# Designing a nanobody against L-rhamnose mutarotase

The target is L-rhamnose mutarotase from a Gemmatimonadota bacterium, possibly a single domain of it. The site is mostly helical and mixes hydrophobic and charged side chains.

Target sequence: MQQFGLTLELKDDPEIIAKYKEFHANPWLEPLQGAKDVGVVDMKIFLLGTRMFMYLTAVDDFVPERDFARYMEQNPKAREWDDLMRTFQQKVPEAKEDEWWATMELVFDMQLHI

Starting nanobody: QVQLQESGGGLVQAGGSLRLSCTVSGRTEDFKMQGWFRQAAGKGREFVAAMILGETFKYHTDSVKGRFTISKDSAKNTMYLQMNSLKPEDTAVYYCAHSTRIVPFDDYDEMENWGQGTQVTVSS

A model of the two together, with the target as the first chain:
Amino acid sequence: MQQFGLTLELKDDPEIIAKYKEFHANPWLEPLQGAKDVGVVDMKIFLLGTRMFMYLTAVDDFVPERDFARYMEQNPKAREWDDLMRTFQQKVPEAKEDEWWATMELVFDMQLHI
Amino acid sequence: QVQLQESGGGLVQAGGSLRLSCTVSGRTEDFKMQGWFRQAAGKGREFVAAMILGETFKYHTDSVKGRFTISKDSAKNTMYLQMNSLKPEDTAVYYCAHSTRIVPFDDYDEMENWGQGTQVTVSS
């Protein structure tokens, strides 16, 4: 099982932030099933101010760039959901040119030391 | 082929009101995003307001919040922009645009269909 940390921001607008939370309280189901179909096991998104952190767990052969692309190709609702989410979001300054959600470095794993 | 036509522009004194209309002719589809944009003389086109997934989510740029309201009448295939408390800074050519996909507000050049524009002039 693989683990990924990713970060992104919301636009700094209270109406946008509130609407983003509303959509995640009752999300579209097709994107959730699509994510599971490409090997996502679990996903949690945390928010502080405008900064988001996503903790993603996935199957051992999951490759983020490849398999998120499959996710988008296999389900029209997944692409529509992503387009909608981008209206609320903005890149963090550290994001690479080809990233929307920026990949974070794992700097500590307690299990490797016990 | 889809064609968009704006109407309702004109000359108005500061503090006044105008209502712009955008009527769709030709093939009528469920657009995912519908919006208003404007371009002042010598400036780039800028976002004003949008509706996403019908009226599920409406968003107005900060400079027009509380003054402008986007809406639609689906029976008439018409989108509106109600403009109240107009200021000289609102002087621009106003365009409506529609898209069958959702387009991020800062990437509006990717809207699929555009009207010809209607002039709004606000005198001091």

On the target, one helical stretch presents Glu15, Ile16, Lys19 and Phe23, and another presents Glu80, Asp83, Leu84, Arg86, Thr87 and Phe88. Loop residues include Lys11, Asp13 and Trp28. Numbering runs sequentially along each chain, without an antibody scheme.

All structures and outcomes here are a structural model's predictions, plausible but untested by experiment. Each design makes substitutions in the baseline, the best nanobody so far, and is compared with it.

## CDR2 and neighboring loops

Q: What does I52K+Y59L do in CDR2?

A: Predicted affinity falls sharply. In the baseline, Ile52 rests on the target's Thr87, while Tyr59 lies against its Ile16 and hydrogen-bonds to its Asp13. Burying a charge or losing that bond could be costly, but the design has no reliable pose to inspect.

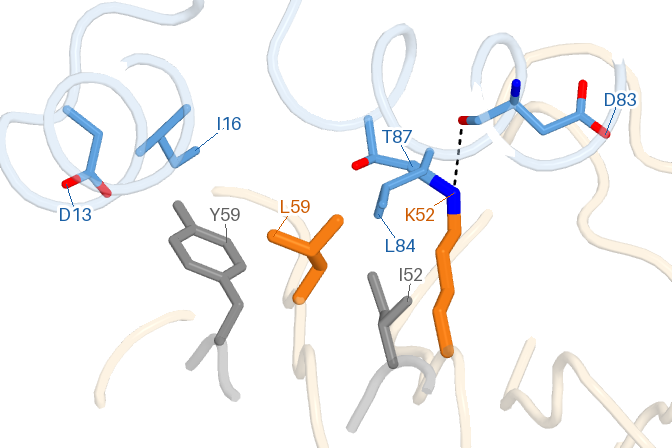
I52K+Y59L, with old side chains in gray, new ones in orange, and target residues including Asp13, Ile16 and Thr87 in blue. Throughout, dashed lines are the polar contacts of just the one model drawn; a bond that most other predictions lack is treated as absent in the text.

Q: How does L53N+T56I fare?

A: It comes out behind in the prediction. The baseline's Leu53 touches target Trp28, and its Thr56 meets Phe23 and makes a backbone hydrogen bond to Lys19. The new placement is uncertain, though polar asparagine may suit tryptophan less well than leucine does.

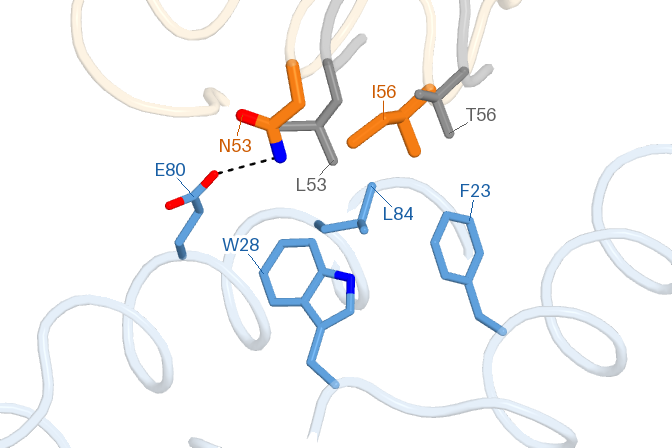
L53N+T56I near target Phe23 and Trp28.

Q: What about T56N alone?

A: Predicted affinity holds about level. Asn56 only grazes target Lys19, giving up threonine's hydrogen bond and Phe23 contact. The binder's Glu55 now leans on Phe23, which may compensate.

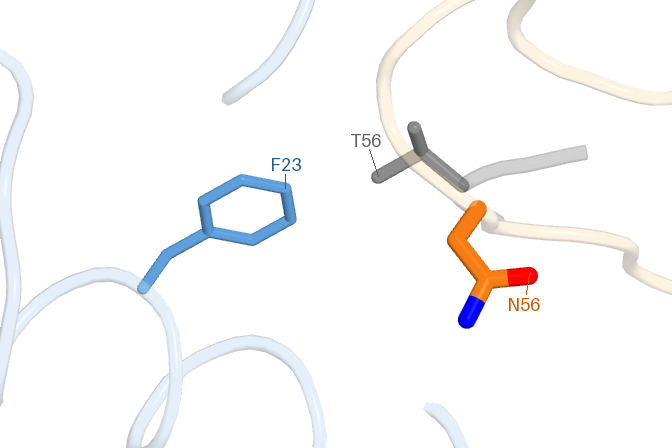
T56N beside target Phe23.

Q: What follows from T56W+Y59K?

A: The pair is predicted to destabilize the complex, and no dependable pose emerges. Tryptophan adds bulk where threonine meets target Lys19 and Phe23, and lysine removes the ring beside Ile16. Either could be responsible.

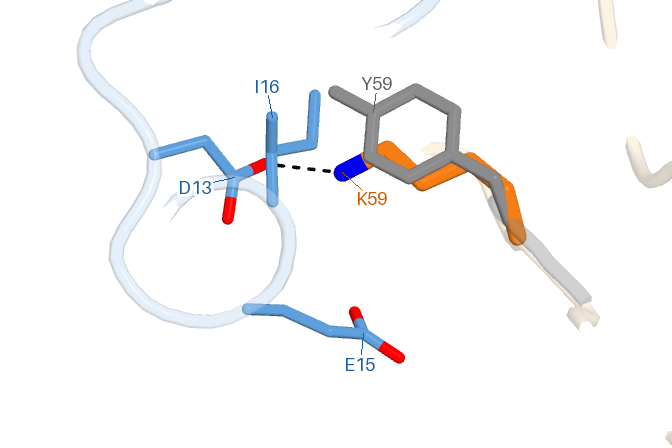
Y59K with target Asp13, Glu15 and Ile16.

Q: How does I52F+T56R+Y59M+I102V compare?

A: It is predicted to bind more weakly. Besides altering the CDR2 residues facing target Thr87, Phe23 and Ile16, it shortens CDR3's Ile102, which covers Asp83 and Leu84. The new contacts are unresolved, and no substitution can be singled out.

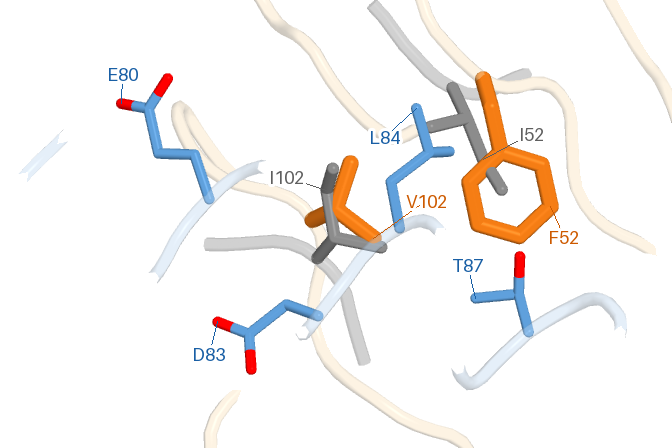
I52F+I102V near target Asp83, Leu84 and Thr87.

Q: What does Y59F do by itself?

A: Predicted affinity falls. Phenylalanine lacks the hydroxyl available to bond with target Asp13, which suggests that this bond helps the starting nanobody, although no trustworthy pose confirms it.

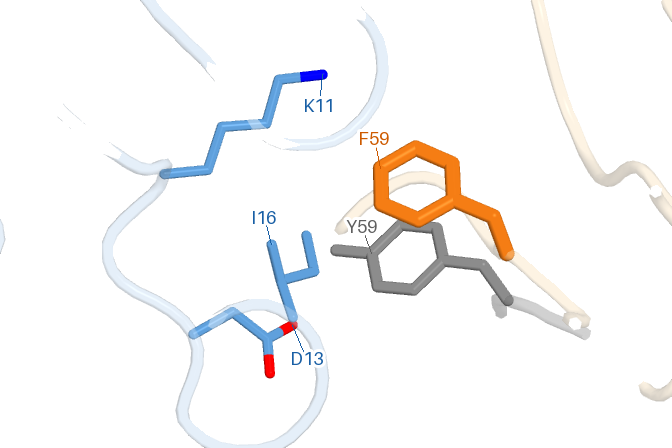
Y59F with target Lys11, Asp13 and Ile16.

Q: And L53S+F57Y+I102T+F105Y?

A: This design comes out far behind in the prediction. Each substitution puts a hydroxyl into a nonpolar side chain, respectively facing target Trp28, Lys19 and Phe88, Asp83 and Leu84, and Thr87. Burying so much polarity may be unfavorable, but the binding geometry is uncertain.

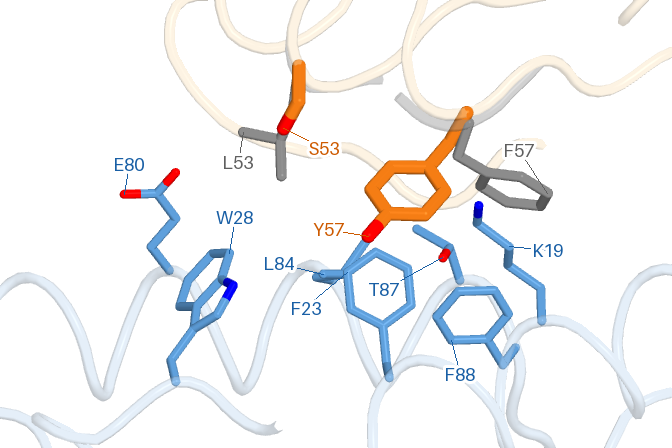
L53S+F57Y laid onto the baseline's pose, near target Lys19, Trp28 and Phe88.

Q: What is the effect of K32R+T56S+F57Y+Y59F?

A: The prediction is roughly a tie. Arg32 in CDR1 keeps the salt bridge to target Glu80, and Ser56 keeps the backbone bond to Lys19. Tyr57 adds contact with Leu84 and a hydrogen bond to Thr87, while Phe59 loses the Asp13 bond and Ile52 leaves Thr87. Gains and losses may cancel.

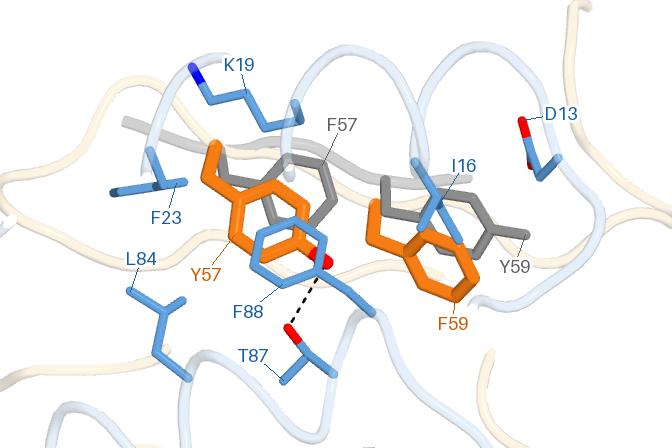
F57Y+Y59F among target Asp13, Ile16, Leu84 and Thr87.

Q: What happens with F57V?

A: Predicted affinity rises, and this design becomes the baseline. Valine keeps the contacts with target Lys19 and Phe88 and adds Phe23, although the binder's Arg101 loses its salt bridge to Asp83. The binder's Tyr59 now hydrogen-bonds to Thr87, so the smaller side chain may let CDR2 settle differently in this background.

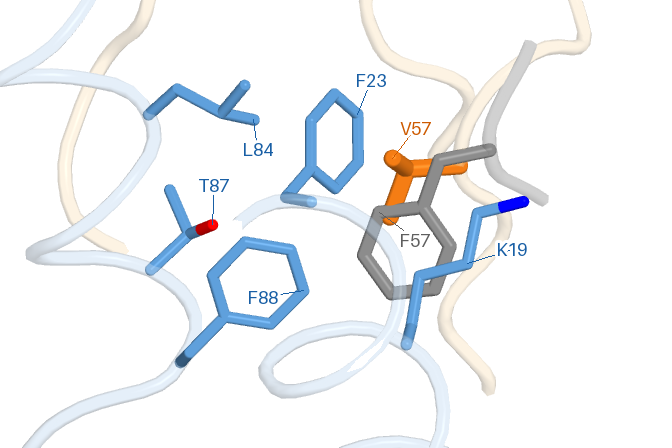
F57V with target Lys19, Phe23 and Phe88.

## Around the target's Ile16 and Thr87

Q: Where does I52V+L53F+Y59W+F105L land?

A: Far behind in the prediction, with no convincing pose. It replaces Tyr59, which bonds to both the side chain and backbone of target Thr87, and resizes other residues facing Thr87 and Trp28. Hydrophobic character alone may be insufficient when shapes change.

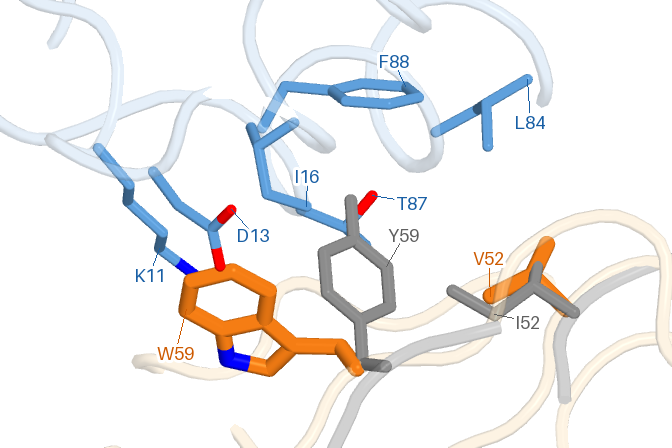
I52V+Y59W near target Ile16, Thr87 and Phe88.

Q: What does Y59T do?

A: Predicted affinity is about unchanged, and Tyr59 stays. Threonine merely brushes target Ile16 and loses the hydrogen bonds to Thr87. The contacts do not explain why this costs so little.

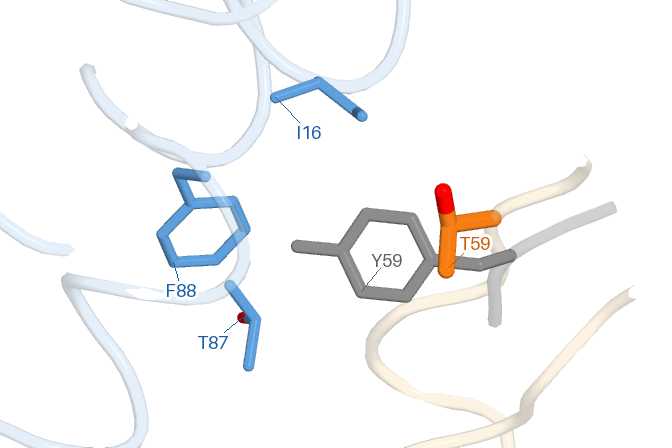
Y59T with target Ile16, Thr87 and Phe88.

Q: How does Y59F+I102Y fare?

A: It is predicted to bind more tightly, and both substitutions join the baseline. Phe59 loses the bonds to target Thr87 but nestles against Ile16, Thr87 and Phe88. Tyr102 keeps Asp83 and Leu84 and reaches Glu80, while the binder's Glu55 gains a salt bridge to Lys19. Broader packing may help, though neither substitution is tested alone in this background.

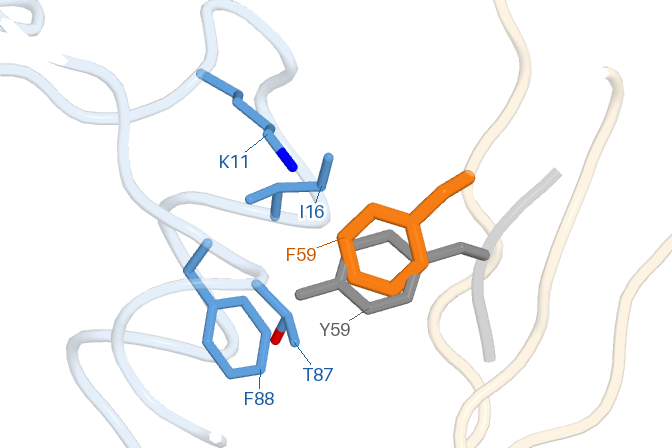
Y59F beside target Ile16, Thr87 and Phe88.

Q: What about V57D?

A: It is predicted to destabilize the complex severely. Valine, now resting on target Ile16, gives way to an aspartate that pairs with Lys19 but sits near negatively charged Glu22. The pose shifts, and the binder's Glu55 loses its own bridge to Lys19. The likely cost is lost hydrophobic contact plus repulsion.

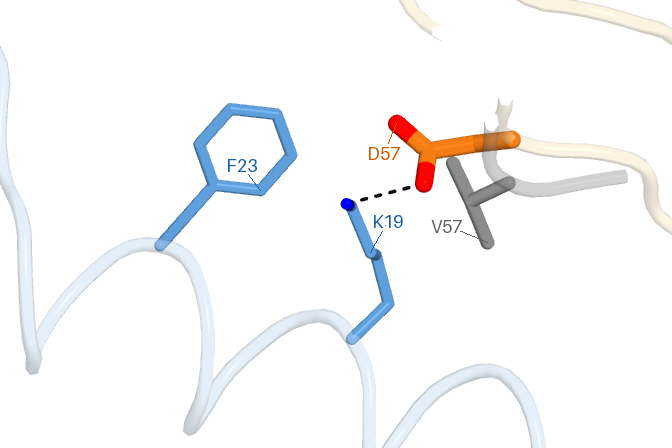
V57D near target Lys19 and Phe23, with the old binder laid onto the new pose.

Q: What comes of T56D+V57F+F59Y+P104Q?

A: Predicted affinity rises greatly, making this the baseline. Where valine touches only target Ile16, the restored Phe57 spans Glu15, Ile16, Lys19 and Phe88. Tyr59 keeps Ile16 and trades Thr87 and Phe88 for Asp13, while Asp56 hardly reaches Lys19.

In CDR3, Pro104 simply rests on target Arg86, whereas Gln104 hydrogen-bonds to that residue's backbone and to Lys11. These bonds plausibly contribute, but the gain belongs to the combination.

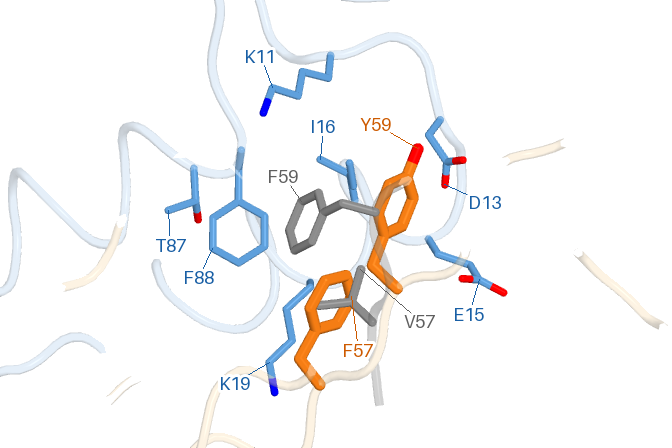
V57F+F59Y among target Asp13, Glu15, Ile16, Lys19 and Phe88.

Q: What does K58T change?

A: Little in the prediction, so Lys58 stays. Both side chains at this CDR2 position only skim target Glu15, which suggests a peripheral role.

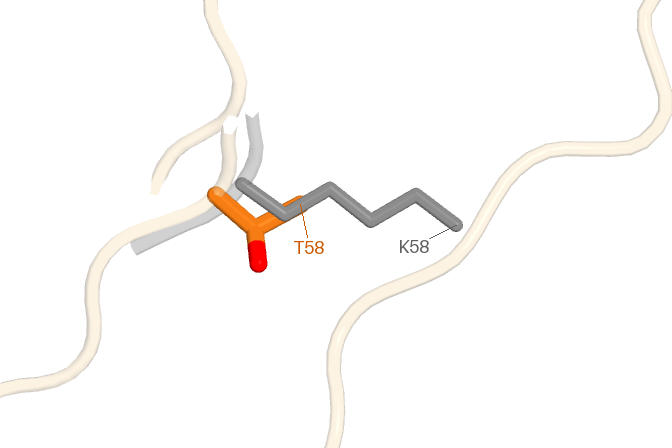
K58T, with no target residue close enough to be drawn.

## CDR3 at position 105

Q: How does F105W compare?

A: It comes out about even in the prediction and is not carried forward. Tryptophan keeps phenylalanine's contact with target Thr87 and adds Ile16 and Phe88. There appears to be room for the larger ring, but no clear benefit.

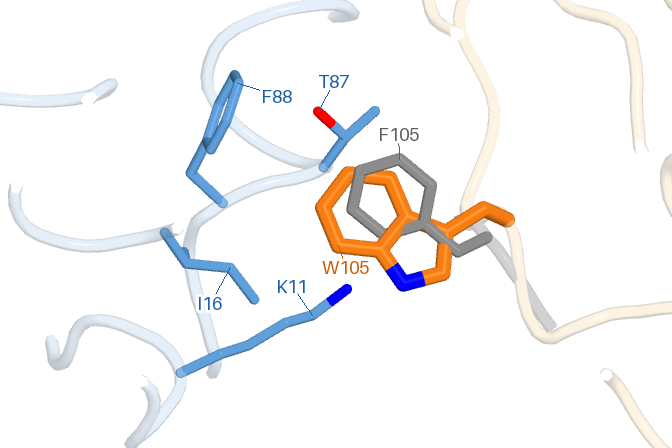
F105W with target Ile16, Thr87 and Phe88.

Q: What does F105V do?

A: The nanobody is predicted to bind far more weakly, so Phe105 stays. Valine loses target Thr87 and finds no lasting contact, probably because it is too short.

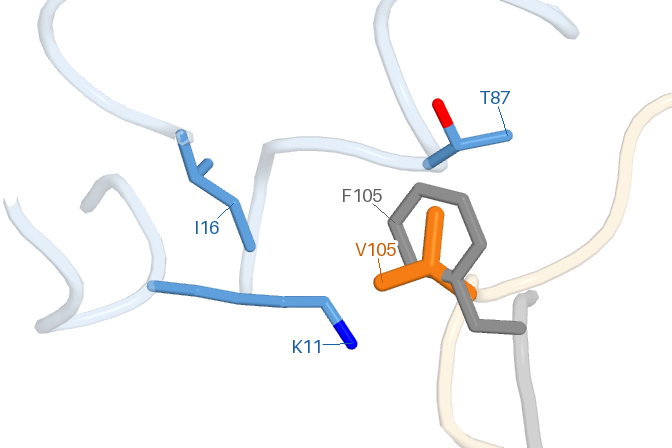
F105V with target Lys11, Ile16 and Thr87.

## The whole interface

The best design is the one produced by T56D+V57F+F59Y+P104Q. With positions 57 and 59 restored, it differs from the start by T56D+I102Y+P104Q. It comes out far ahead of the start in the prediction, and its interface is modelled with moderate confidence.

Final nanobody: QVQLQESGGGLVQAGGSLRLSCTVSGRTEDFKMQGWFRQAAGKGREFVAAMILGEDFKYHTDSVKGRFTISKDSAKNTMYLQMNSLKPEDTAVYYCAHSTRYVQFDDYDEMENWGQGTQVTVSS

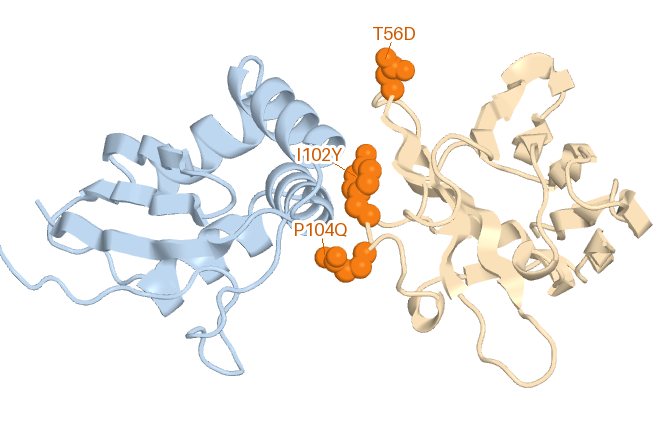
The final complex, with the target pale blue, the binder pale orange and the T56D+I102Y+P104Q side chains as orange spheres.

The predictions favor an interface carried by CDR2 and CDR3. In CDR2, position 57 suits a hydrophobic side chain against target Ile16, Lys19 and Phe88, either valine or phenylalanine depending on the background. Tyrosine or phenylalanine occupies position 59 in every baseline, though the hydroxyl's value varies and threonine is tolerated in one setting. Positions 56 and 58 accept some small polar alternatives.

In CDR3, the favored combination is tyrosine at 102 across target Glu80, Asp83 and Leu84, glutamine at 104 bonding to Lys11 and Arg86, and a large aromatic at 105 over Thr87. Around these, the binder keeps Ile52 against target Leu84 and Phe88, Glu55 beside Lys19 and Phe23, and salt bridges from Lys32 to Glu80 and Lys65 to Asp13.

The clearest things to avoid are aspartate at 57 and a side chain as short as valine at 105. Every design altering Ile52 or Leu53 also comes out behind in the prediction, though always alongside other substitutions.